Target, the ATP synthase epsilon chain from Proteocatella: MSTFRLQIVTPDQLFMDEEVEALIVRTTEGELTILKDHIDFVSNLKIHVAGVKQKGKIRKAAIAGGILQNDKGVTTIISTAAEWSDKIDLQRAERARAESEKRMQMHRDNLNELKIAEYRLKKAINRINAVR
Binder, the starting design: DFIDTSGMTRSEKRALLKRLKRESARMIRALISSGEPLDSPEFKARFKSIIRLVEEIVRVKRALRQ

Predicted structure:
């Protein structure tokens, strides 16, 4: 089966660095599937649930936005956070969602704090969606 | 170019790891939020620097595992 190298980089670790068959992501321009021999490019990623195909199986990962680069057969994602769907604690993700909603209400008159809370809310919702 | 940890105590390695994690988080957030042209040489250089920094974090973590 045709494969390419996929690296997923977060602040504290190399979340993934393995050969994969396909990567399914959501960019700011839309959904994109990367296969072996995809052309070189760089794009911004939304907060989304990515699909990673390995050995005929698709594994889902919650990606908290970031940058996607394809460069000479190596695909790299840099993100602030990444989490495999099967490692997400749903109850903890639900608590994060509720806390973010509370902070949005608390800081409704502070634009900077509101933007931070909105980002955290989107991230928490994405983690919940990844579990399903 | 990787940091030599062979003379460090476990406490020193942990302090180094904490600093590297903070720096990688700062660099990643700055890159993502910068609004720089994605095809600029400066953006590409920062992208590579982040990868190298996280590789350093992995090596320090490995040194701590023993």

The target is a subunit of the enzyme that makes ATP. The binder is a 66-residue miniprotein whose two main helices, joined by a loop, lie across a site built from target strands and the loops between them. At one end of the site, target P11 and D12 form a polar, exposed corner. In the starting design it was met by binder K21, S24 and A25 from helix 1 and K61 from helix 2. At the centre, target I67, Q69, T76 and I78 offered a largely apolar surface to binder F43, F47, I50 and I51. Binder V54 lay against target V9, Q13 and L14, binder I32 against G66, and binder L38, in the loop, against V42 and S43.

Everything below, structures and outcomes alike, was computed by a structure prediction model, not measured, and real binding may differ. Each mutant was built on the best design so far, called the reference, and replaced it only when predicted to bind better.

**Mutant 1: K21Y**

The K21Y mutant was predicted to bind the target worse. In the reference, K21 on helix 1 lay against target D12. The model found no settled placement for Y21, so its new contacts are unknown. Tyrosine's rigid ring may suit this spot less well than lysine's flexible chain.

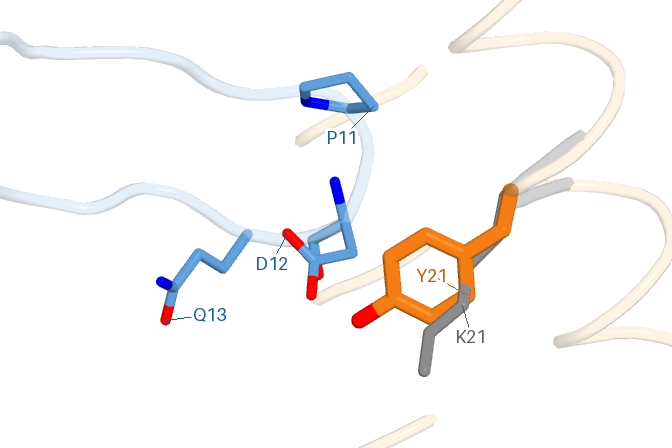
Close-up of K21Y laid onto the earlier design's pose, with the old side chain in gray, the new one in orange and target P11, D12 and Q13 in blue. Dashes in these pictures mark polar contacts in a single prediction; the discussion ignores those that don't recur across predictions.

**Mutant 2: I32Y + I50F + I51H + V58W**

Mutant I32Y + I50F + I51H + V58W behaved in the model as a badly compromised binder. Before, I32 touched target G66, I50 touched I78, I51 touched T76, and V58 only grazed L14. None of the replacements could be placed reliably. Three bulky aromatic rings and a polar histidine may have disturbed a closely packed, mostly apolar surface, but the four effects cannot be separated.

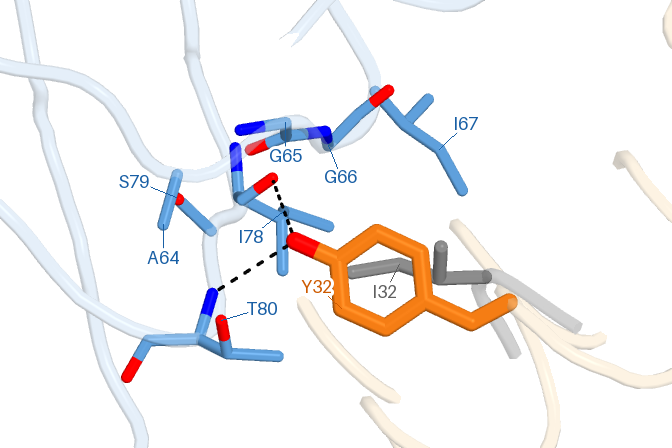
Close-up of I32Y near target G66, I67 and I78.

**Mutant 3: I32E**

Scoring I32E suggested essentially unchanged predicted binding. I32 had rested on target G66. E32 kept that contact, reached I67 and formed a hydrogen bond to the backbone of G66. Elsewhere, L31 gained I67 while V54 lost L14. The new hydrogen bond may have repaid the loss of an apolar side chain. The reference kept I32.

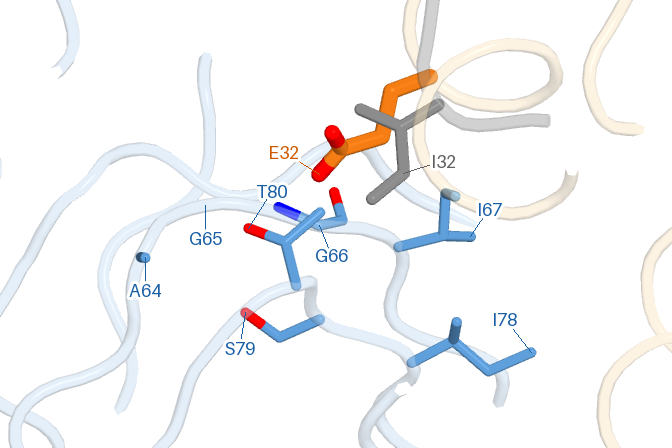
Close-up of I32E near target G65, G66 and I67.

**Mutant 4: F47K + V54F**

As long as F47K + V54F was included, the binder was expected to fall far behind the reference. F47 had covered target I67, Q69, T76 and I78, and V54 had touched V9, Q13 and L14. Neither new residue had a dependable position. A charged lysine is a poor match for the apolar surface F47 had covered, which may explain part of the loss. The share due to V54F is unknown.

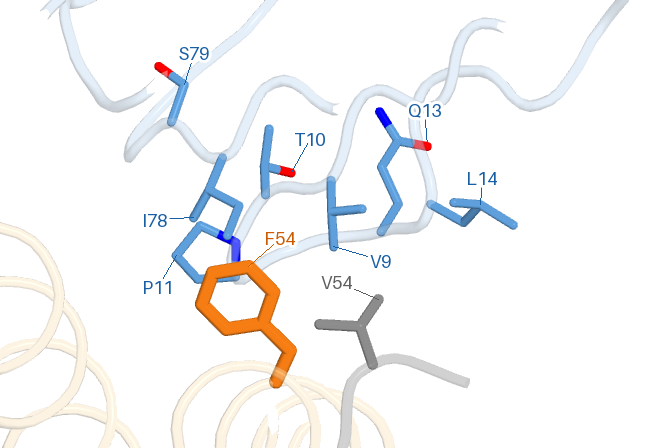
Close-up of V54F near target V9, Q13 and L14.

**Mutant 5: D1N + F43G**

The D1N + F43G mutant was predicted to bind the target about as well as the reference. Residue 1 had no lasting contact with the target before or after. F43, early in helix 2, had lain against target I67, and G43 has no side chain with which to do so. Binder L31, I32 and L38 all moved onto I67 instead, which may have made up for the missing ring. Neither substitution was carried forward.

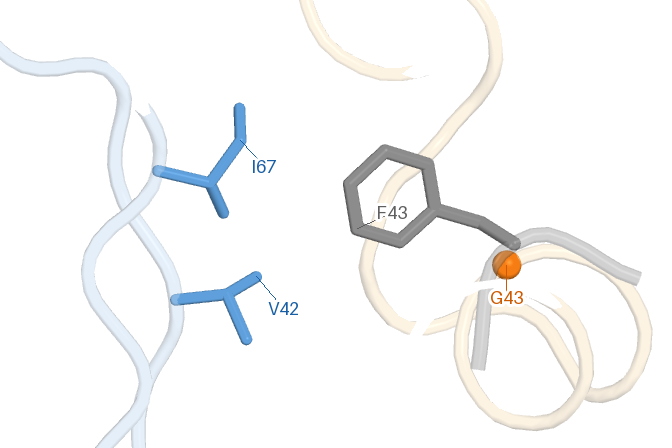
Close-up of F43G near target V42 and I67.

**Mutant 6: K21M + L38H + F43W + F47H**

Mutant K21M + L38H + F43W + F47H behaved as a severely weakened binder in the prediction. The original residues had touched D12 (K21), V42 and S43 (L38), I67 (F43), and the I67, Q69, T76 and I78 surface (F47). None of the four replacements settled into a clear position. Putting polar histidines in place of L38 and F47 may have cost apolar contact, though no single substitution can be blamed.

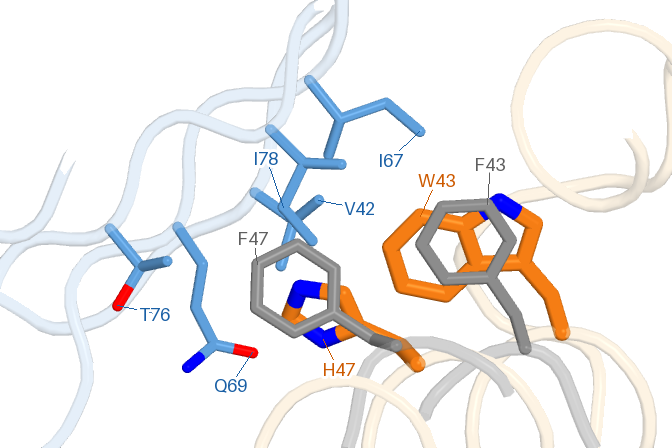
Close-up of F47H and F43W near target V42, I67, Q69, T76 and I78.

**Mutant 7: D1N + K21E + S24A + E36L**

Scoring D1N + K21E + S24A + E36L suggested poorer predicted binding. Residues 1 and 36 had no steady target contact in either design. E21 still touched target D12, but now set one acid beside another, a plausible source of repulsion. A24 stayed against P11 without the hydrogen bond that S24 had made to its backbone. The separate contributions remain unresolved.

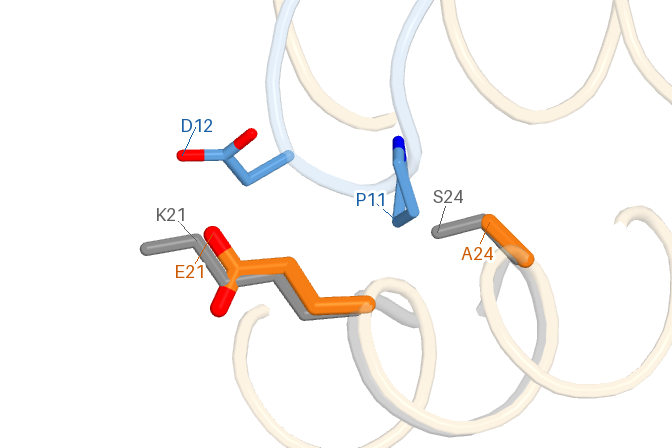
Close-up of K21E and S24A near target P11 and D12.

**Mutant 8: I32E + E55Y**

As long as I32E + E55Y was included, the binder was expected to outbind the reference. E55, on helix 2, had made no steady target contact. Y55 formed hydrogen bonds to target R5, Q7 and D17 and lay against L14. E32 touched G66, I67 and T80 only lightly. Because I32E alone had changed little, the gain probably came mainly from E55Y, whose side chain offers both a ring and a hydroxyl. Both substitutions entered the reference.

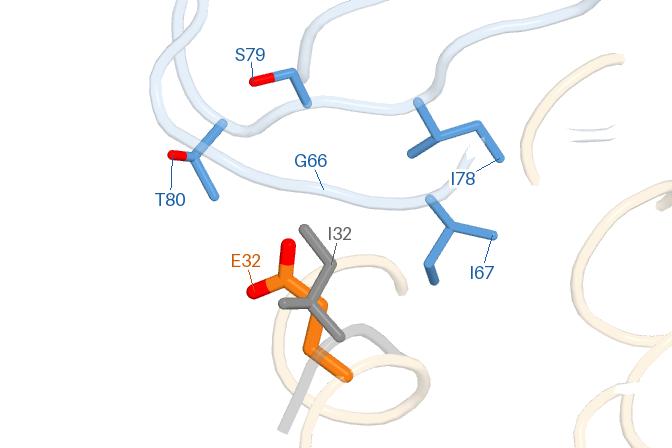
Close-up of I32E near target G66, I67, I78, S79 and T80.

**Mutant 9: G35D**

The G35D mutant was predicted to bind the target better. Residue 35 sits in the loop between the helices and had no steady contact with the target as either glycine or aspartate. The contacts therefore leave the gain unexplained. D35 joined E32 and Y55 in the reference.

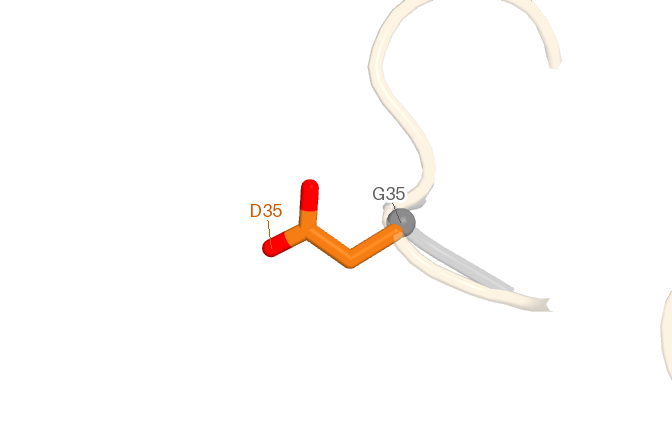
Close-up of G35D in the binder's loop, where no target residue is close enough to be drawn.

**Mutant 10: I28W + L38N + F47I + V54Y**

Mutant I28W + L38N + F47I + V54Y behaved in the model as a severely compromised binder. W28 added V9 to its contacts, and Y54 gained T10 and P11, with hydrogen bonds to the backbones of both. Even so, the whole binder shifted, and K21 and S24 lost their contacts with D12 and P11. I47 kept only I78 of F47's four partners, so the smaller side chain may have uncovered part of the centre. The effects were not isolated.

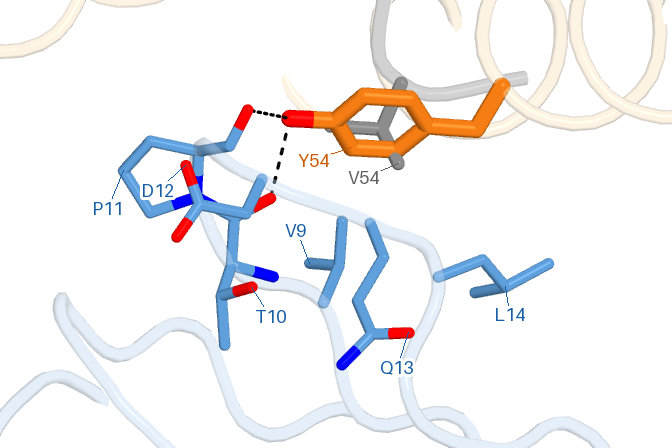
Close-up of V54Y near target V9, T10, P11, Q13 and L14.

**Mutant 11: I57R**

Scoring I57R suggested poorer predicted binding. I57, on helix 2, had only brushed target P11 and D12. R57 formed a hydrogen bond to the backbone of D12, and K21 gained a salt bridge with the same residue. In exchange, S24 lost its hydrogen bond to P11, and V54 lost Q13 and L14. The added polar contacts may not have repaid those losses.

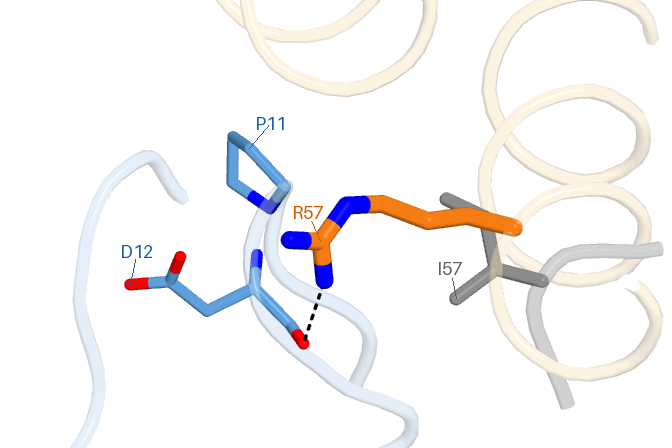
Close-up of I57R near target P11 and D12.

**Mutant 12: K21M**

As long as K21M was included, the binder was expected to track the reference closely. M21 touched target D12, as K21 had. Methionine is flexible and similar in length to lysine, which may be enough here even without the charge. K21 stayed in the reference.

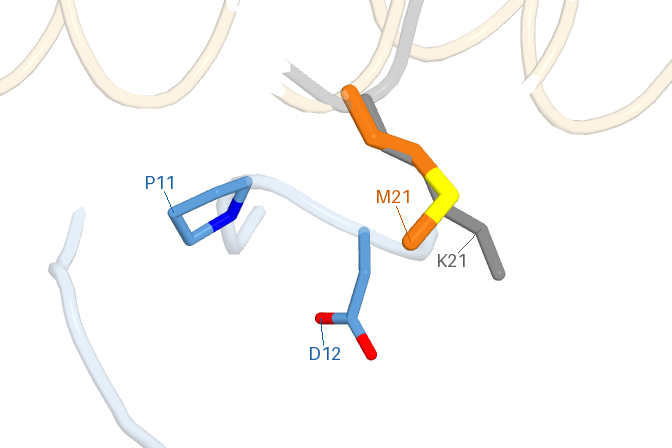
Close-up of K21M near target P11 and D12.

**Mutant 13: E32D**

The E32D mutant was predicted to bind the target worse. E32 had made light contact with G65, G66, I67, I78, S79 and T80 of the target. D32 reached only G66, I67 and T80. Aspartate carries the same charge on a shorter side chain, so lost reach is a reasonable explanation.

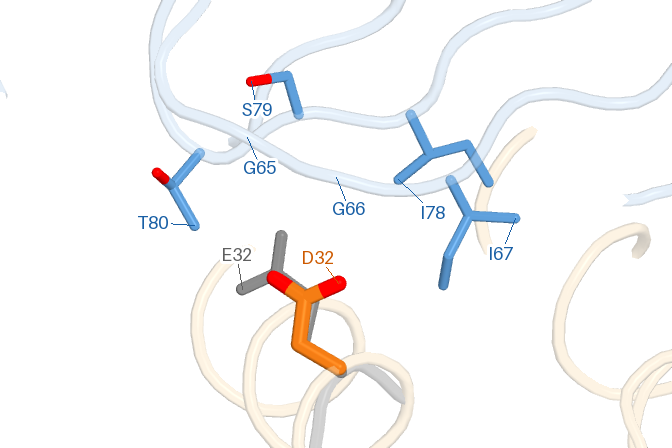
Close-up of E32D near target G65, G66, I67, I78, S79 and T80.

**Mutant 14: K61R**

Mutant K61R behaved as a greatly weakened binder in the prediction. K61, near the end of helix 2, had a hydrogen bond to the backbone of target D12. R61 kept both that bond and the positive charge. The listed contacts do not account for so large a loss.

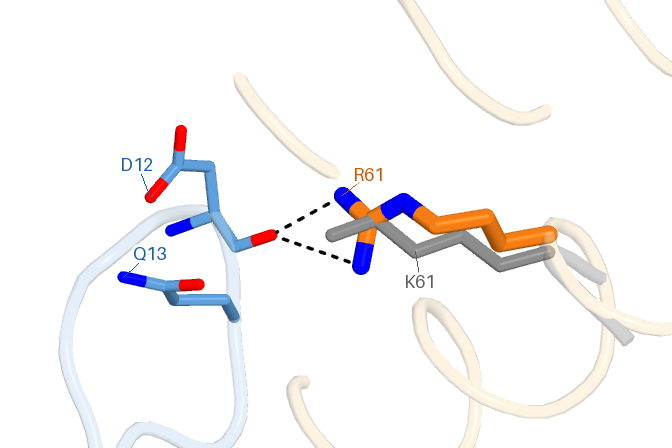
Close-up of K61R near target D12 and Q13.

**Mutant 15: D39G + I57V**

Scoring D39G + I57V suggested essentially unchanged predicted binding. G39, in the loop, brushed target V42, which D39 had not steadily touched. V57 sat more firmly against D12 than I57 had, and E32 gained a hydrogen bond to the backbone of G66. Against this, I28 lost I78, L38 lost S43 and V54 lost Q13. These gains and losses may have cancelled out. The reference was unchanged.

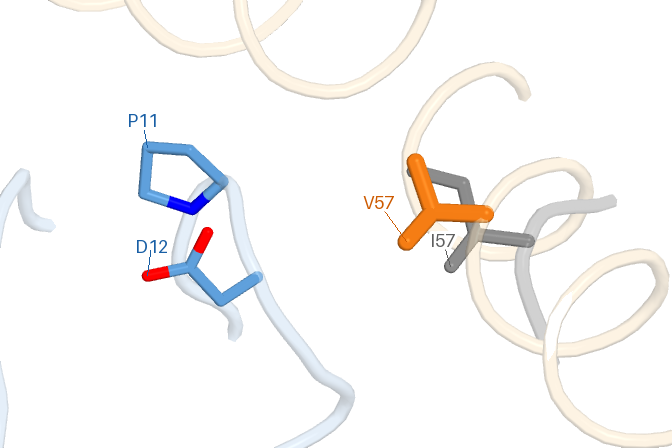
Close-up of I57V near target P11 and D12.

**Mutant 16: S24A + F43G + R52D + I57V**

As long as S24A + F43G + R52D + I57V was included, the binder was expected to outbind the reference. A24 kept P11 but lost the hydrogen bond to its backbone. G43 gave up I67, and residue 52 touched no target residue before or after. V57 settled against D12, K21 formed a salt bridge with D12, and E32 formed a hydrogen bond to the backbone of G66. Y55 lost its bond to R5. Better-placed charged groups may have helped, but no one substitution earns the credit. All four entered the reference.

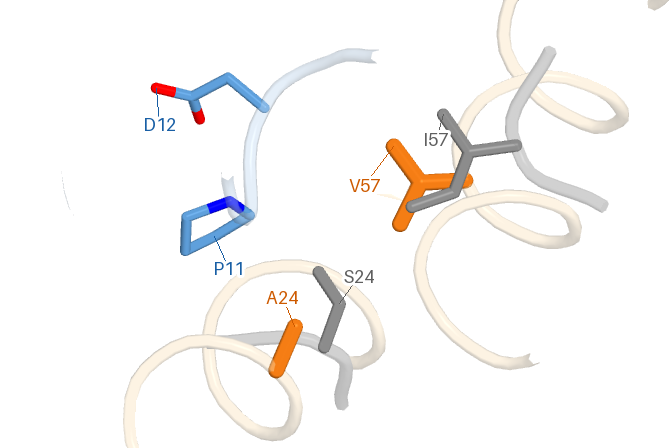
Close-up of S24A and I57V near target P11 and D12.

**Mutant 17: A24G + E32D**

The A24G + E32D mutant was predicted to bind the target about as well as the reference. G24 only grazed P11. D32 kept G66 and I67 but exchanged the hydrogen bond to the G66 backbone for bonds to target N44, one of them from its own backbone. K21 lost its salt bridge with D12. The N44 bonds may have balanced what was lost.

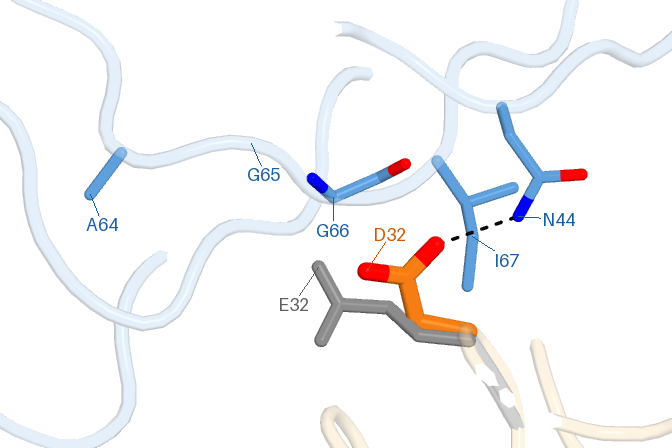
Close-up of E32D near target N44, G66 and I67.

**Mutant 18: E32I**

Mutant E32I behaved in the model as a compromised binder. I32 still lay against target G66 and I67 but lost the hydrogen bond to the G66 backbone, which an isoleucine side chain cannot make. The K21 salt bridge with D12 also disappeared, while I28 regained I78.

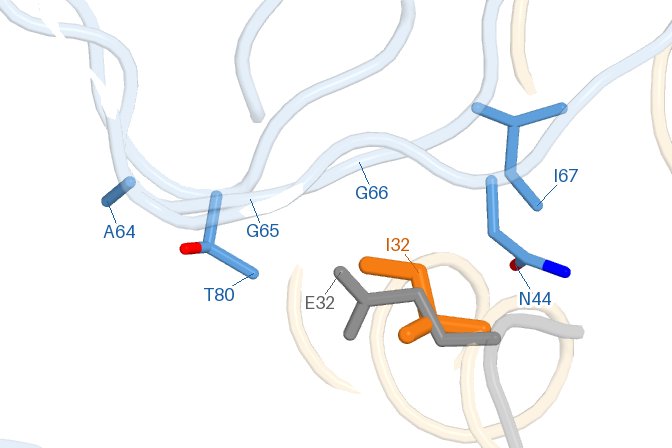
Close-up of E32I near target N44, G66 and I67.

**Mutant 19: A25Q + L31E + D39N + F47W**

Scoring A25Q + L31E + D39N + F47W suggested far poorer predicted binding. W47 kept all of F47's partners, added V42 and L68, and formed a hydrogen bond to Q69. Q25 left P11 for T80, and N39 grazed V42 as D39 had. E31 put a charge beside apolar I67 in place of leucine, a likely mismatch, though the four effects cannot be separated.

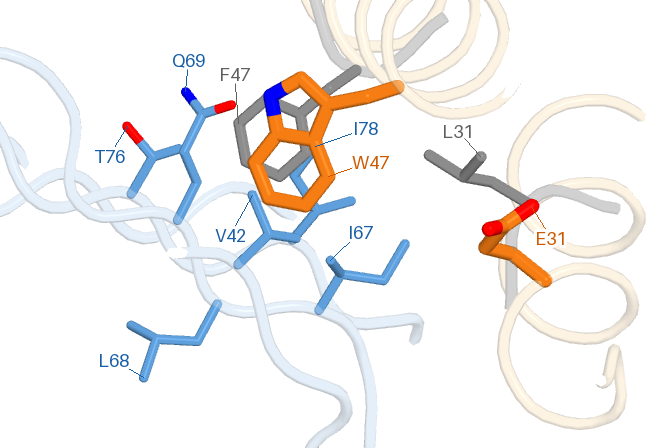
Close-up of F47W and L31E near target V42, I67, L68, Q69, T76 and I78.

**The final design and its lessons**

The best design was the reference set by mutant 16. It carries S24A, I32E, G35D, F43G, R52D, E55Y and I57V, and was predicted to bind far better than the start.

Final design: DFIDTSGMTRSEKRALLKRLKREAARMIRALESSDEPLDSPEGKARFKSIIDLVYEVVRVKRALRQ

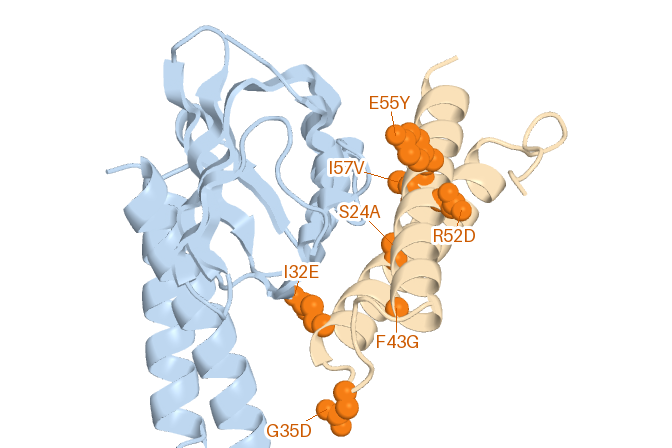
The whole final complex, with the target in pale blue, the binder in pale orange and the side chains that differ from the start as orange spheres.

The predictions favor a binder that covers this target's apolar centre and meets its polar edges with well-placed hydrogen bonds. At the centre, F47 faces I67, Q69, T76 and I78, flanked by L31, L38, I50 and I51. Every mutant that changed F47 fared far worse, but always alongside other substitutions, so keeping phenylalanine is prudent rather than proven. Charged or polar side chains at 31, 38 and 47 appeared only in mutants that did badly. F43 seems dispensable, since glycine was tolerated there.

At the G66 edge, position 32 favors glutamate in the final design. Isoleucine was worse there, and aspartate was worse alone but neutral beside A24G. At position 55, tyrosine is favored for its hydrogen bonding, with Q7 its remaining partner in the final design.

Near P11 and D12, small residues suit positions 24 and 25, and valine suits 57 better than arginine. Position 21 accepts lysine or methionine. Tyrosine was worse there, and glutamate appeared only in a weaker combination. K61 is best left alone, although the contacts do not say why. V54 also merits caution, because larger aromatic residues there appeared only in failing combinations.

Two further cautions apply. G35D helped without touching the target, so contacts are not the whole story. Mutants 10 and 19 gained contacts at individual positions yet were predicted to bind far worse, so a longer contact list is no guarantee of a better binder.